# Editing a minibinder against S-adenosylmethionine decarboxylase

The target is S-adenosylmethionine decarboxylase proenzyme from Actinomycetes.

Target sequence: MTSYDFSGVHVMADVYEIDRDAVDDEALIISGLTRGINRSGATLCGTQVKRFSPSGLTALFLLSESHVSVHTYPEQNSLFFDAFTCGSTCDPVLIVEELLAALGPCKHRMKVVNRGVEEARHAVNLALALR

Starting binder: MRPLTPEEEDDLRFYLMAMAHFANAIAMLVEDPDPDSPEVRGVLEQKLADLEAVVDVTEEEFGPELVARYRAFLERVR

This is the structural model for those sequences.
Amino acid sequence: MTSYDFSGVHVMADVYEIDRDAVDDEALIISGLTRGINRSGATLCGTQVKRFSPSGLTALFLLSESHVSVHTYPEQNSLFFDAFTCGSTCDPVLIVEELLAALGPCKHRMKVVNRGVEEARHAVNLALALR
Amino acid sequence: MRPLTPEEEDDLRFYLMAMAHFANAIAMLVEDPDPDSPEVRGVLEQKLADLEAVVDVTEEEFGPELVARYRAFLERVR
Repeated sequence: MTSYDFSGVHVMADVYEIDRDAVDDEALIISGLTRGINRSGATLCGTQVKRFSPSGLTALFLLSESHVSVHTYPEQNSLFFDAFTCGSTCDPVLIVEELLAALGPCKHRMKVVNRGVEEARHAVNLALALR
Repeated sequence: MRPLTPEEEDDLRFYLMAMAHFANAIAMLVEDPDPDSPEVRGVLEQKLADLEAVVDVTEEEFGPELVARYRAFLERVR
């Protein structure tokens, strides 16, 4: 008998003091995240990118059992990253490591939160009710 | 109410930034041309859970004093 691990690992990172050219470089960021996703063993199902004027982006990477997102703030030399994986076979820390390597010198603060699946469904119902 | 330590202020800022980031991602997902697709709905459920988890951590760390601490923080960033 095999049981699910309904807990997941949510890695969140505030990355700051990033070189302006790096944080403003969409191709650099997307390629670093894609390498990290590939190394993590996840399967990429789709991406959504919204670009802001004069600069900055939000990117969502839809993965088969997980998700990755990033929001950049080039005017503040910073970005916010998060990755959630359900189960034990995909390591979201590899994704943030590849992003940090692509950005070069920077500082970060990372938080790791363990979560359960039941909380996800409650939050969805509440958000829909509030619309 | 005691003032927040620098570390506690950093944690609060972090969680507030996380909430804003997740809310922005949720807005993008709601605006998707095919919002009922299993992929979009799956990530929407995940981002809503992300928001709830950060709210839970924020309440656990800052507890019933959260309002007073939040006001003190906002006064410093004015």

All structures and binding outcomes here are computed predictions, not laboratory measurements.

## Round 1: Y15W + E39Q

Problem: Binder Y15, on helix 1, rests against target K111, while E39, on helix 2, grazes target L62. What do a larger ring and a neutral amide do?

Solution: The variant outperforms the start in silico and becomes the running best. W15 keeps target K111 and adds M12 and V113, and Q39 settles against target L62. Broader nonpolar contact may explain the gain, though either edit could be responsible.

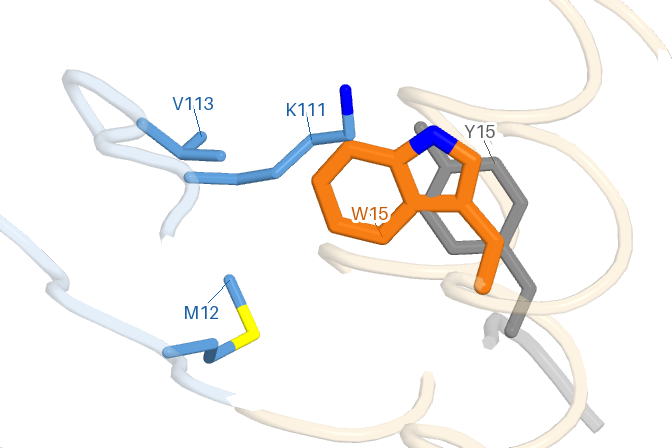
Y15W with target M12, K111 and V113, showing the old side chain in gray, the new in orange and target residues in blue. Dashes in these pictures mark polar contacts in a single prediction; the text counts only contacts that most of the models share.

## Round 2: F22L + E45K

Problem: Binder F22 (helix 1) lies against target H10, M12 and D82, and E45 (helix 2) brushes target F6. How does a smaller side chain fare alongside a charge reversal?

Solution: Computed binding is about level, so neither edit is kept. L22 retains only target H10, K45 meets target Y4, and binder Q39 leaves target L62. The ring at 22 seems dispensable, unless K45 offsets its loss.

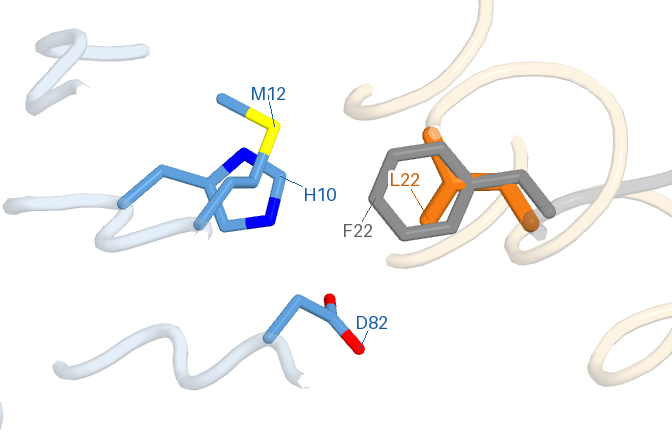
F22L with target H10, M12 and D82.

## Round 3: D10S + A18P

Problem: On helix 1, binder D10 has a backbone hydrogen bond with target R109, and A18 sits against target F80. What happens with serine and proline?

Solution: The variant ranks far worse and is dropped. The model cannot place it reliably, so its contacts are unknown. Proline lacks a backbone NH and may distort the helix where it meets target F80, although losing the acid could also matter.

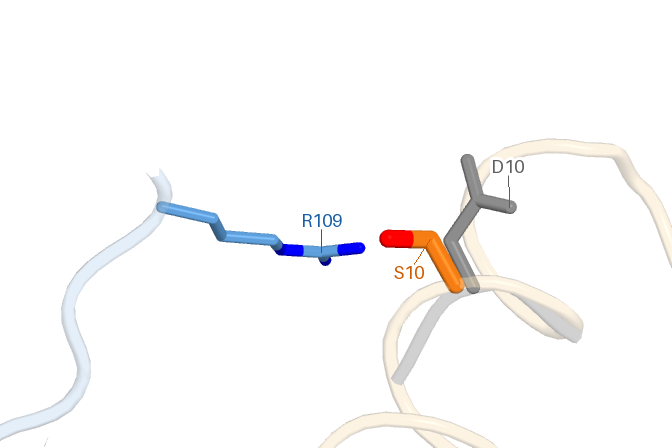
D10S near target R109, with the variant laid onto the earlier pose.

## Round 4: H21T + M28S

Problem: Binder H21 hydrogen-bonds to target S69 and D82 and contacts V70 and F80. Further along helix 1, M28 spans target Q48, V49, K50, T58 and L60. Can small hydroxyl side chains substitute?

Solution: The pair underperforms in silico and is discarded. No dependable binding arrangement emerges. Both replacements are probably too short to cover the same stretch of target strands.

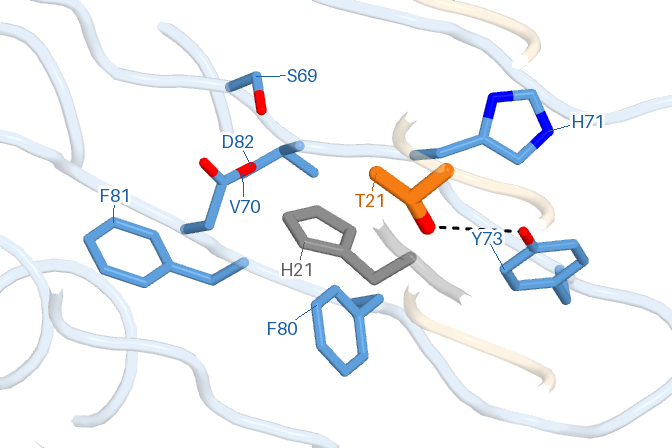
H21T with target S69, H71, F80, D82 and their neighbours.

## Round 5: R41Q + L48F

Problem: Neither R41 nor L48, on binder helix 2, touches the target consistently. What follows from removing a charge and adding a ring?

Solution: The ranking hardly moves, and the running best stands. Neither new residue finds a lasting partner, which likely explains the indifference. Binder Q39 slips off target L62 without evident cost.

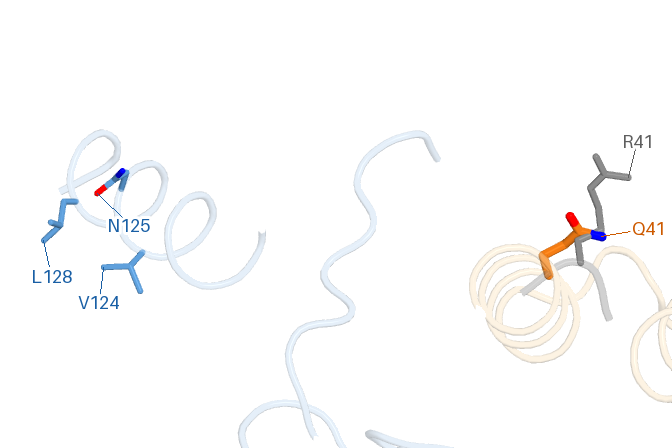
R41Q with target V124, N125 and L128.

## Round 6: M17I + L44I

Problem: Binder M17 (helix 1) touches target D14 and F80, while L44 (helix 2) has no regular partner. How do two isoleucines compare?

Solution: Computed binding goes down, and both edits are set aside. I17 keeps target F80 but loses D14, and I44 stays out of contact. Isoleucine branches close to the backbone, so it may lack methionine's reach or suit these helices less well.

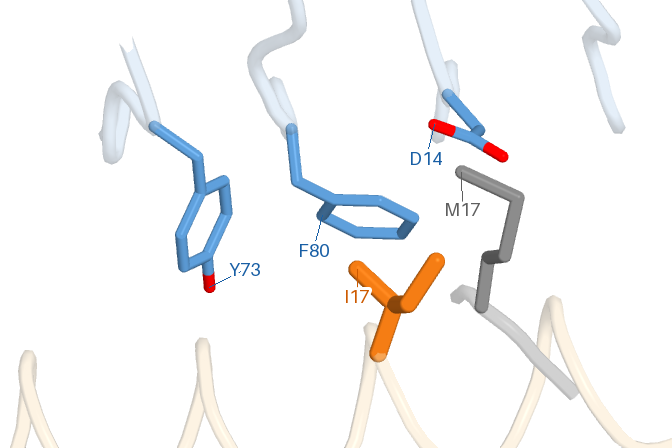
M17I with target D14, Y73 and F80.

## Round 7: F22S + L29W

Problem: On helix 1, binder F22 covers target H10, M12 and D82, and L29 meets target L60. What if the first shrinks and the second grows?

Solution: This variant underperforms by a wide margin in silico and is dropped. Its position on the target is uncertain. Leucine was tolerated at 22, but serine may leave too little nonpolar surface, or tryptophan may crowd target L60.

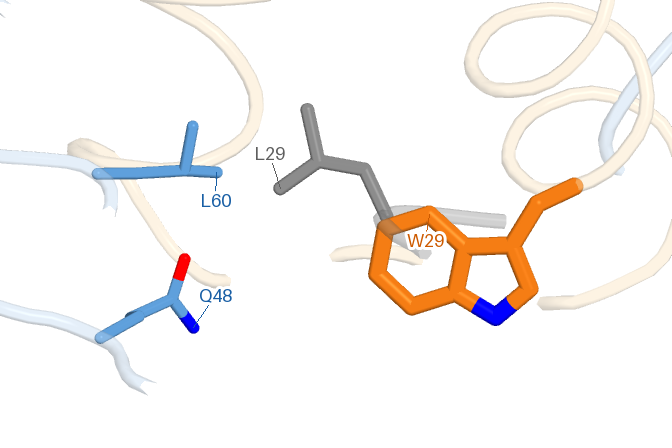
L29W near target Q48 and L60, with the variant laid onto the earlier pose.

## Round 8: R41E + D50K

Problem: On helix 2, binder R41 has no lasting contact. D50 forms a salt bridge with target R115, hydrogen-bonds to H67, touches H10 and lies near the like-charged D82. What does reversing both charges do?

Solution: Computed binding goes down sharply, and the running best holds. The prediction settles on no trustworthy complex. Lysine at 50 could be repelled by target R115, making it the likelier cause, though R41E cannot be excluded.

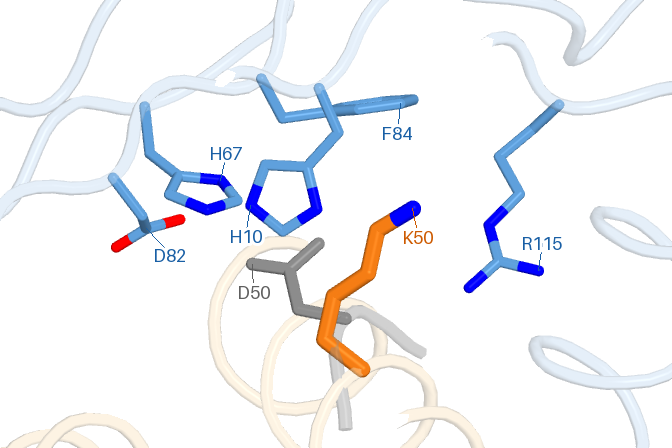
D50K with target H10, H67, D82, F84 and R115.

## Round 9: A20P + R69E

Problem: Binder A20 (helix 1) and R69 (helix 3) both lack persistent target contacts. How do a proline and a charge reversal play out?

Solution: The variant ranks far better and becomes the running best. P20 only grazes target Y73, and E69 finds no partner, but the binder shifts. Its M17 gains a backbone hydrogen bond with target Y73, and its H21 contacts target H71 and bonds to that residue's backbone. Some contacts go, including binder W15 with target M12. Proline may reshape helix 1 for a closer fit, though its effect cannot be separated from that of R69E.

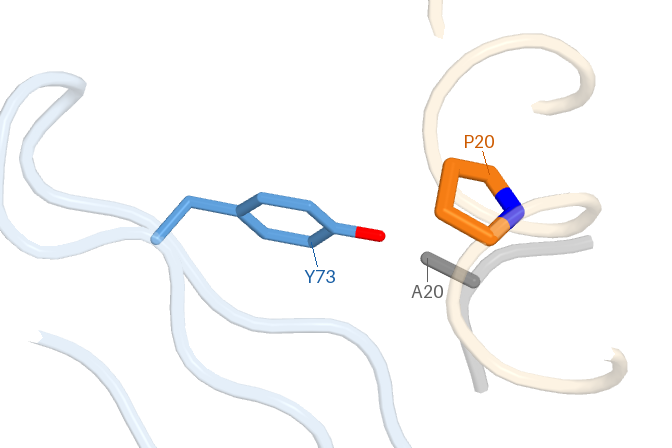
A20P beside target Y73, with the old binder laid onto the new pose.

## Round 10: F14W + N24Q

Problem: On helix 1, binder F14 nestles among target M12, A13, D14, F80, R109 and K111. Binder N24 touches target F52 and T58 and hydrogen-bonds to H71. What does enlarging both do?

Solution: The result ranks worse and is not kept. W14 adds target M110, while Q24 touches target H71 without the hydrogen bond. The binder shifts, and its D10 and D11 trade bonds with target R109 for salt bridges with K111. The extra bulk may displace a helix that already fitted well.

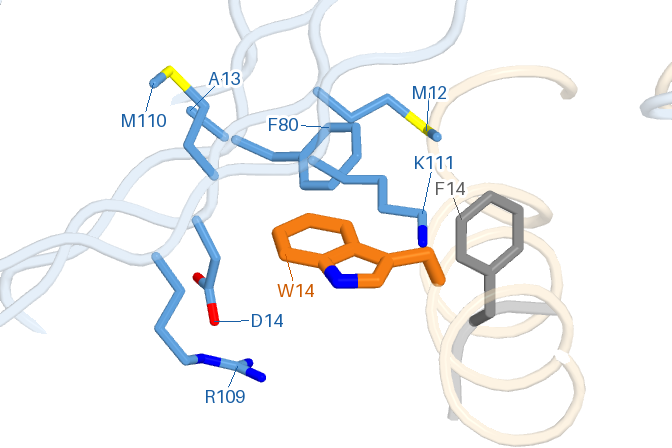
F14W with target M12, F80, R109, M110 and neighbours, with the old binder laid onto the new pose.

## Round 11: H21N + A25E

Problem: Binder H21 now hydrogen-bonds to target S69, D82 and the backbones of H71 and F80. One turn along helix 1, A25 skims target T58 and S69. Can an amide and an acid serve here?

Solution: Computed binding goes down steeply, so both edits are dropped. N21 bonds to target H71 and Y73 but loses S69 and D82. E25 bonds to target S69 and H71, yet sits near the negative D82. Repulsion and the loss of histidine's network probably outweigh the new bonds.

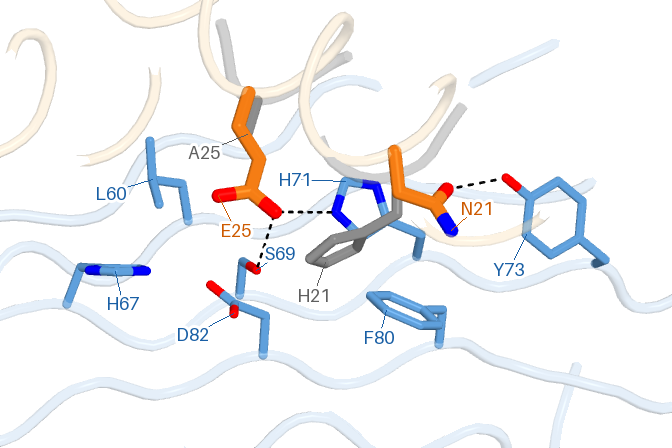
H21N and A25E with target S69, H71, Y73, F80, D82 and neighbours.

## Round 12: W15Y + D50N

Problem: Binder W15 (helix 1) leans on target K111 and L130. Binder D50 (helix 2) pairs with target R115, touches L126 and lies close to D82. What comes of restoring tyrosine and neutralizing the acid?

Solution: The variant outperforms the running best in silico and replaces it. Y15 rests on target L130 and hydrogen-bonds to its backbone. N50 gives up the salt bridge and only brushes target H10, D82 and L126, while binder K47 gains a bond to target S69. Tyrosine's hydroxyl, relief of repulsion from target D82, or both may be responsible.

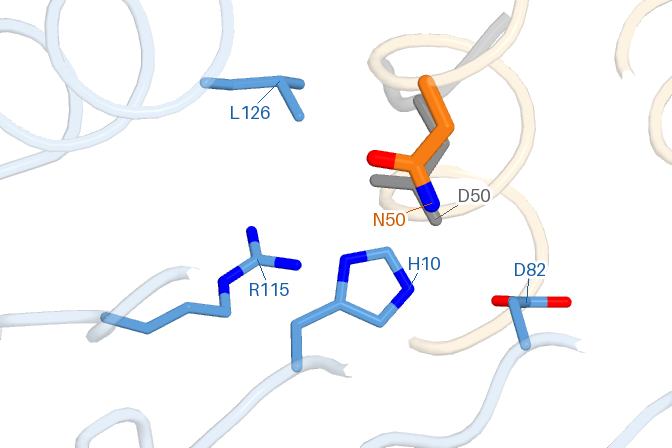
D50N with target H10, D82, R115 and L126.

## Round 13: N50R + E60H

Problem: On helix 2, binder N50 lightly touches target H10, D82 and L126, and E60 forms a salt bridge with target R131. How do arginine and histidine fare?

Solution: They rank far worse and are discarded. The model offers no reliable placement. Like lysine, arginine at 50 may be too long or too positive near target R115, and E60H also removes the charge that paired with target R131.

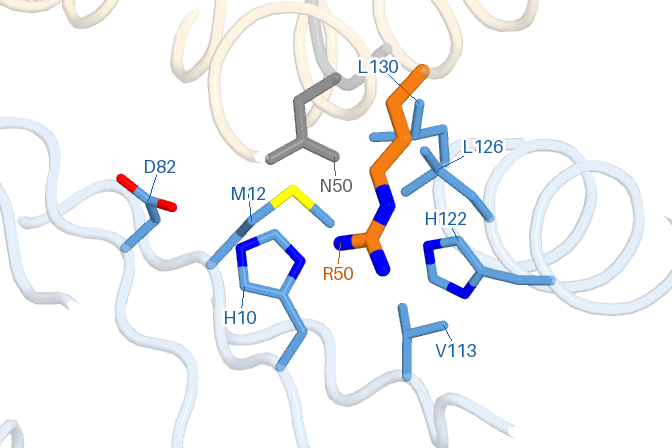
N50R near target H10, M12, D82, L126 and neighbours, with the variant laid onto the earlier pose.

## Round 14: R13Q + H21V

Problem: On helix 1, binder R13 pairs with target D14, touches Y16 and lies near the like-charged R109. Binder H21 bonds to target S69, H71, F80 and D82. What do glutamine and valine bring?

Solution: The variant underperforms heavily in silico and is dropped. Q13 loses the salt bridge and merely grazes target R109. V21 touches target H71 and F80, but its side chain cannot hydrogen-bond. Threonine and asparagine at 21 also accompanied losses, which suggests histidine matters, though it never changed alone.

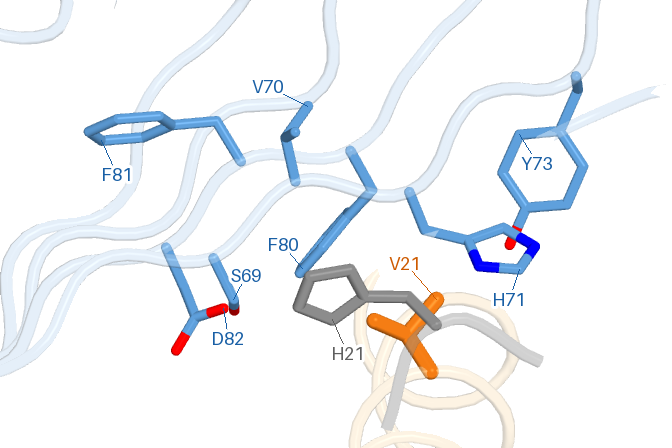
H21V with target S69, H71, F80, D82 and their neighbours.

## Round 15: F14L + N50D

Problem: Binder F14 (helix 1) contacts target M12, A13, D14, F80, R109 and K111, while N50 (helix 2) skims target H10, D82 and L126. What follows from leucine and a restored acid?

Solution: Computed binding goes down a long way, leaving the running best in place. L14 keeps only target F80 and K111. D50 regains target R115, along with the repulsion from D82. Since earlier running bests carried D50, an underfilled site at 14 is the stronger suspect.

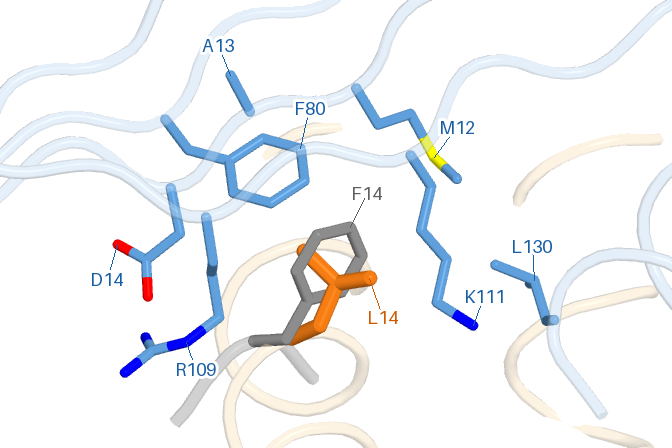
F14L with target M12, A13, D14, F80, R109, K111 and L130.

## Round 16: A18V + Q39E

Problem: Binder A18 (helix 1) abuts target F80. Binder Q39 (helix 2) lies on target L62 and hydrogen-bonds to the L63 backbone. What happens with valine and glutamate?

Solution: The variant ranks far worse and is not carried forward. Its contacts cannot be predicted with confidence. Valine may be too bulky against target F80, consistent with the earlier proline result, and glutamate lacks glutamine's hydrogen-bond donor.

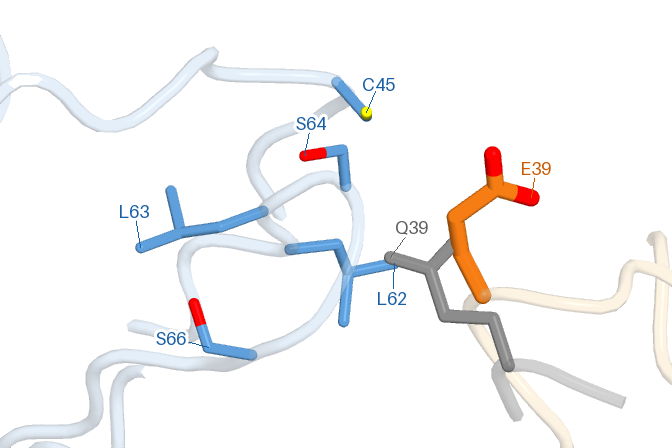
Q39E with target C45, L62, L63, S64 and S66.

## Round 17: P20Y + V54T

Problem: Binder P20 (helix 1) now rests on target Y73, and V54 (helix 2) on target L130. How do an aromatic ring and a polar counterpart of valine compare?

Solution: Computed binding goes down greatly, and both edits are dropped. Y20 meets target H71 instead of Y73, while T54 still touches target L130. The bonds from binder M17 to target Y73 and binder H21 to the target H71 backbone vanish. Both arrived in round 9, supporting the inference that proline shapes this fit.

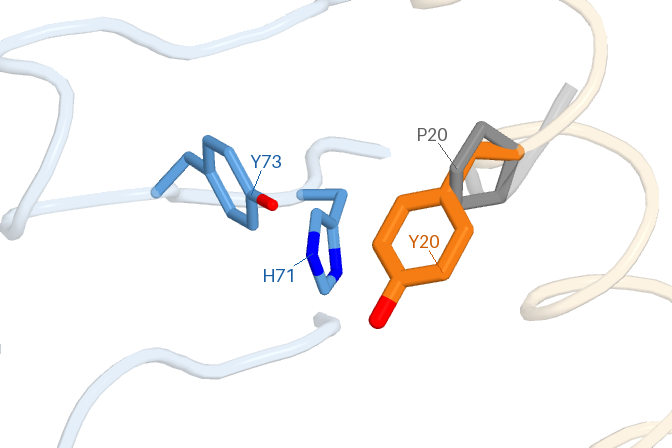
P20Y with target H71 and Y73.

## What the target wants from a binder

The best design overall comes from round 12 and ranks far better than the start. It carries A20P + E39Q + D50N + R69E, with position 15 back to tyrosine.

Final binder: MRPLTPEEEDDLRFYLMAMPHFANAIAMLVEDPDPDSPQVRGVLEQKLANLEAVVDVTEEEFGPELVAEYRAFLERVR

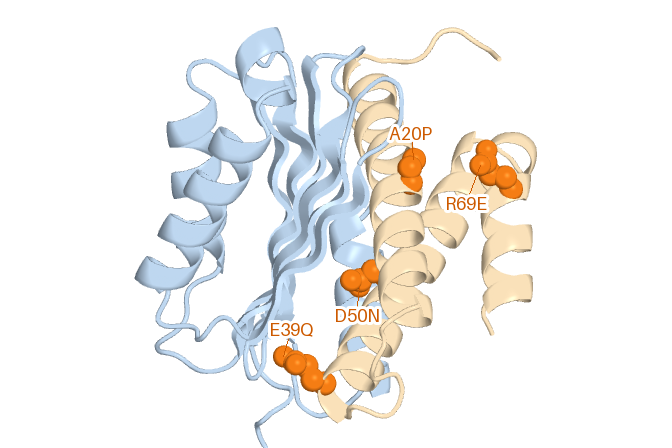
The final complex, with the target pale blue, the binder pale orange and side chains that differ from the start as orange spheres.

Every edit came paired with another, so individual preferences are inferences. On binder helix 1, the predictions favor phenylalanine at 14 beside target M12 and F80, a small alanine at 18, proline at 20 against target Y73, and histidine at 21 bonding to target S69 and D82. Flexible methionines suit 17 and 28, a hydrophobic residue suits 22, and tyrosine at 15 reaches the target L130 backbone.

On helix 2, they favor neutral amides at 39 and 50, lysine at 47 beside target D82, and valine at 54 against target L130. Salt bridges from binder D11, R13 and E60 to target R109, D14 and R131, respectively, complete the modelled interface.

The predictions argue against resizing 14, enlarging 18, replacing P20 or H21, shortening 28, adding an acid at 25 near target D82, or placing a long positive side chain at 50.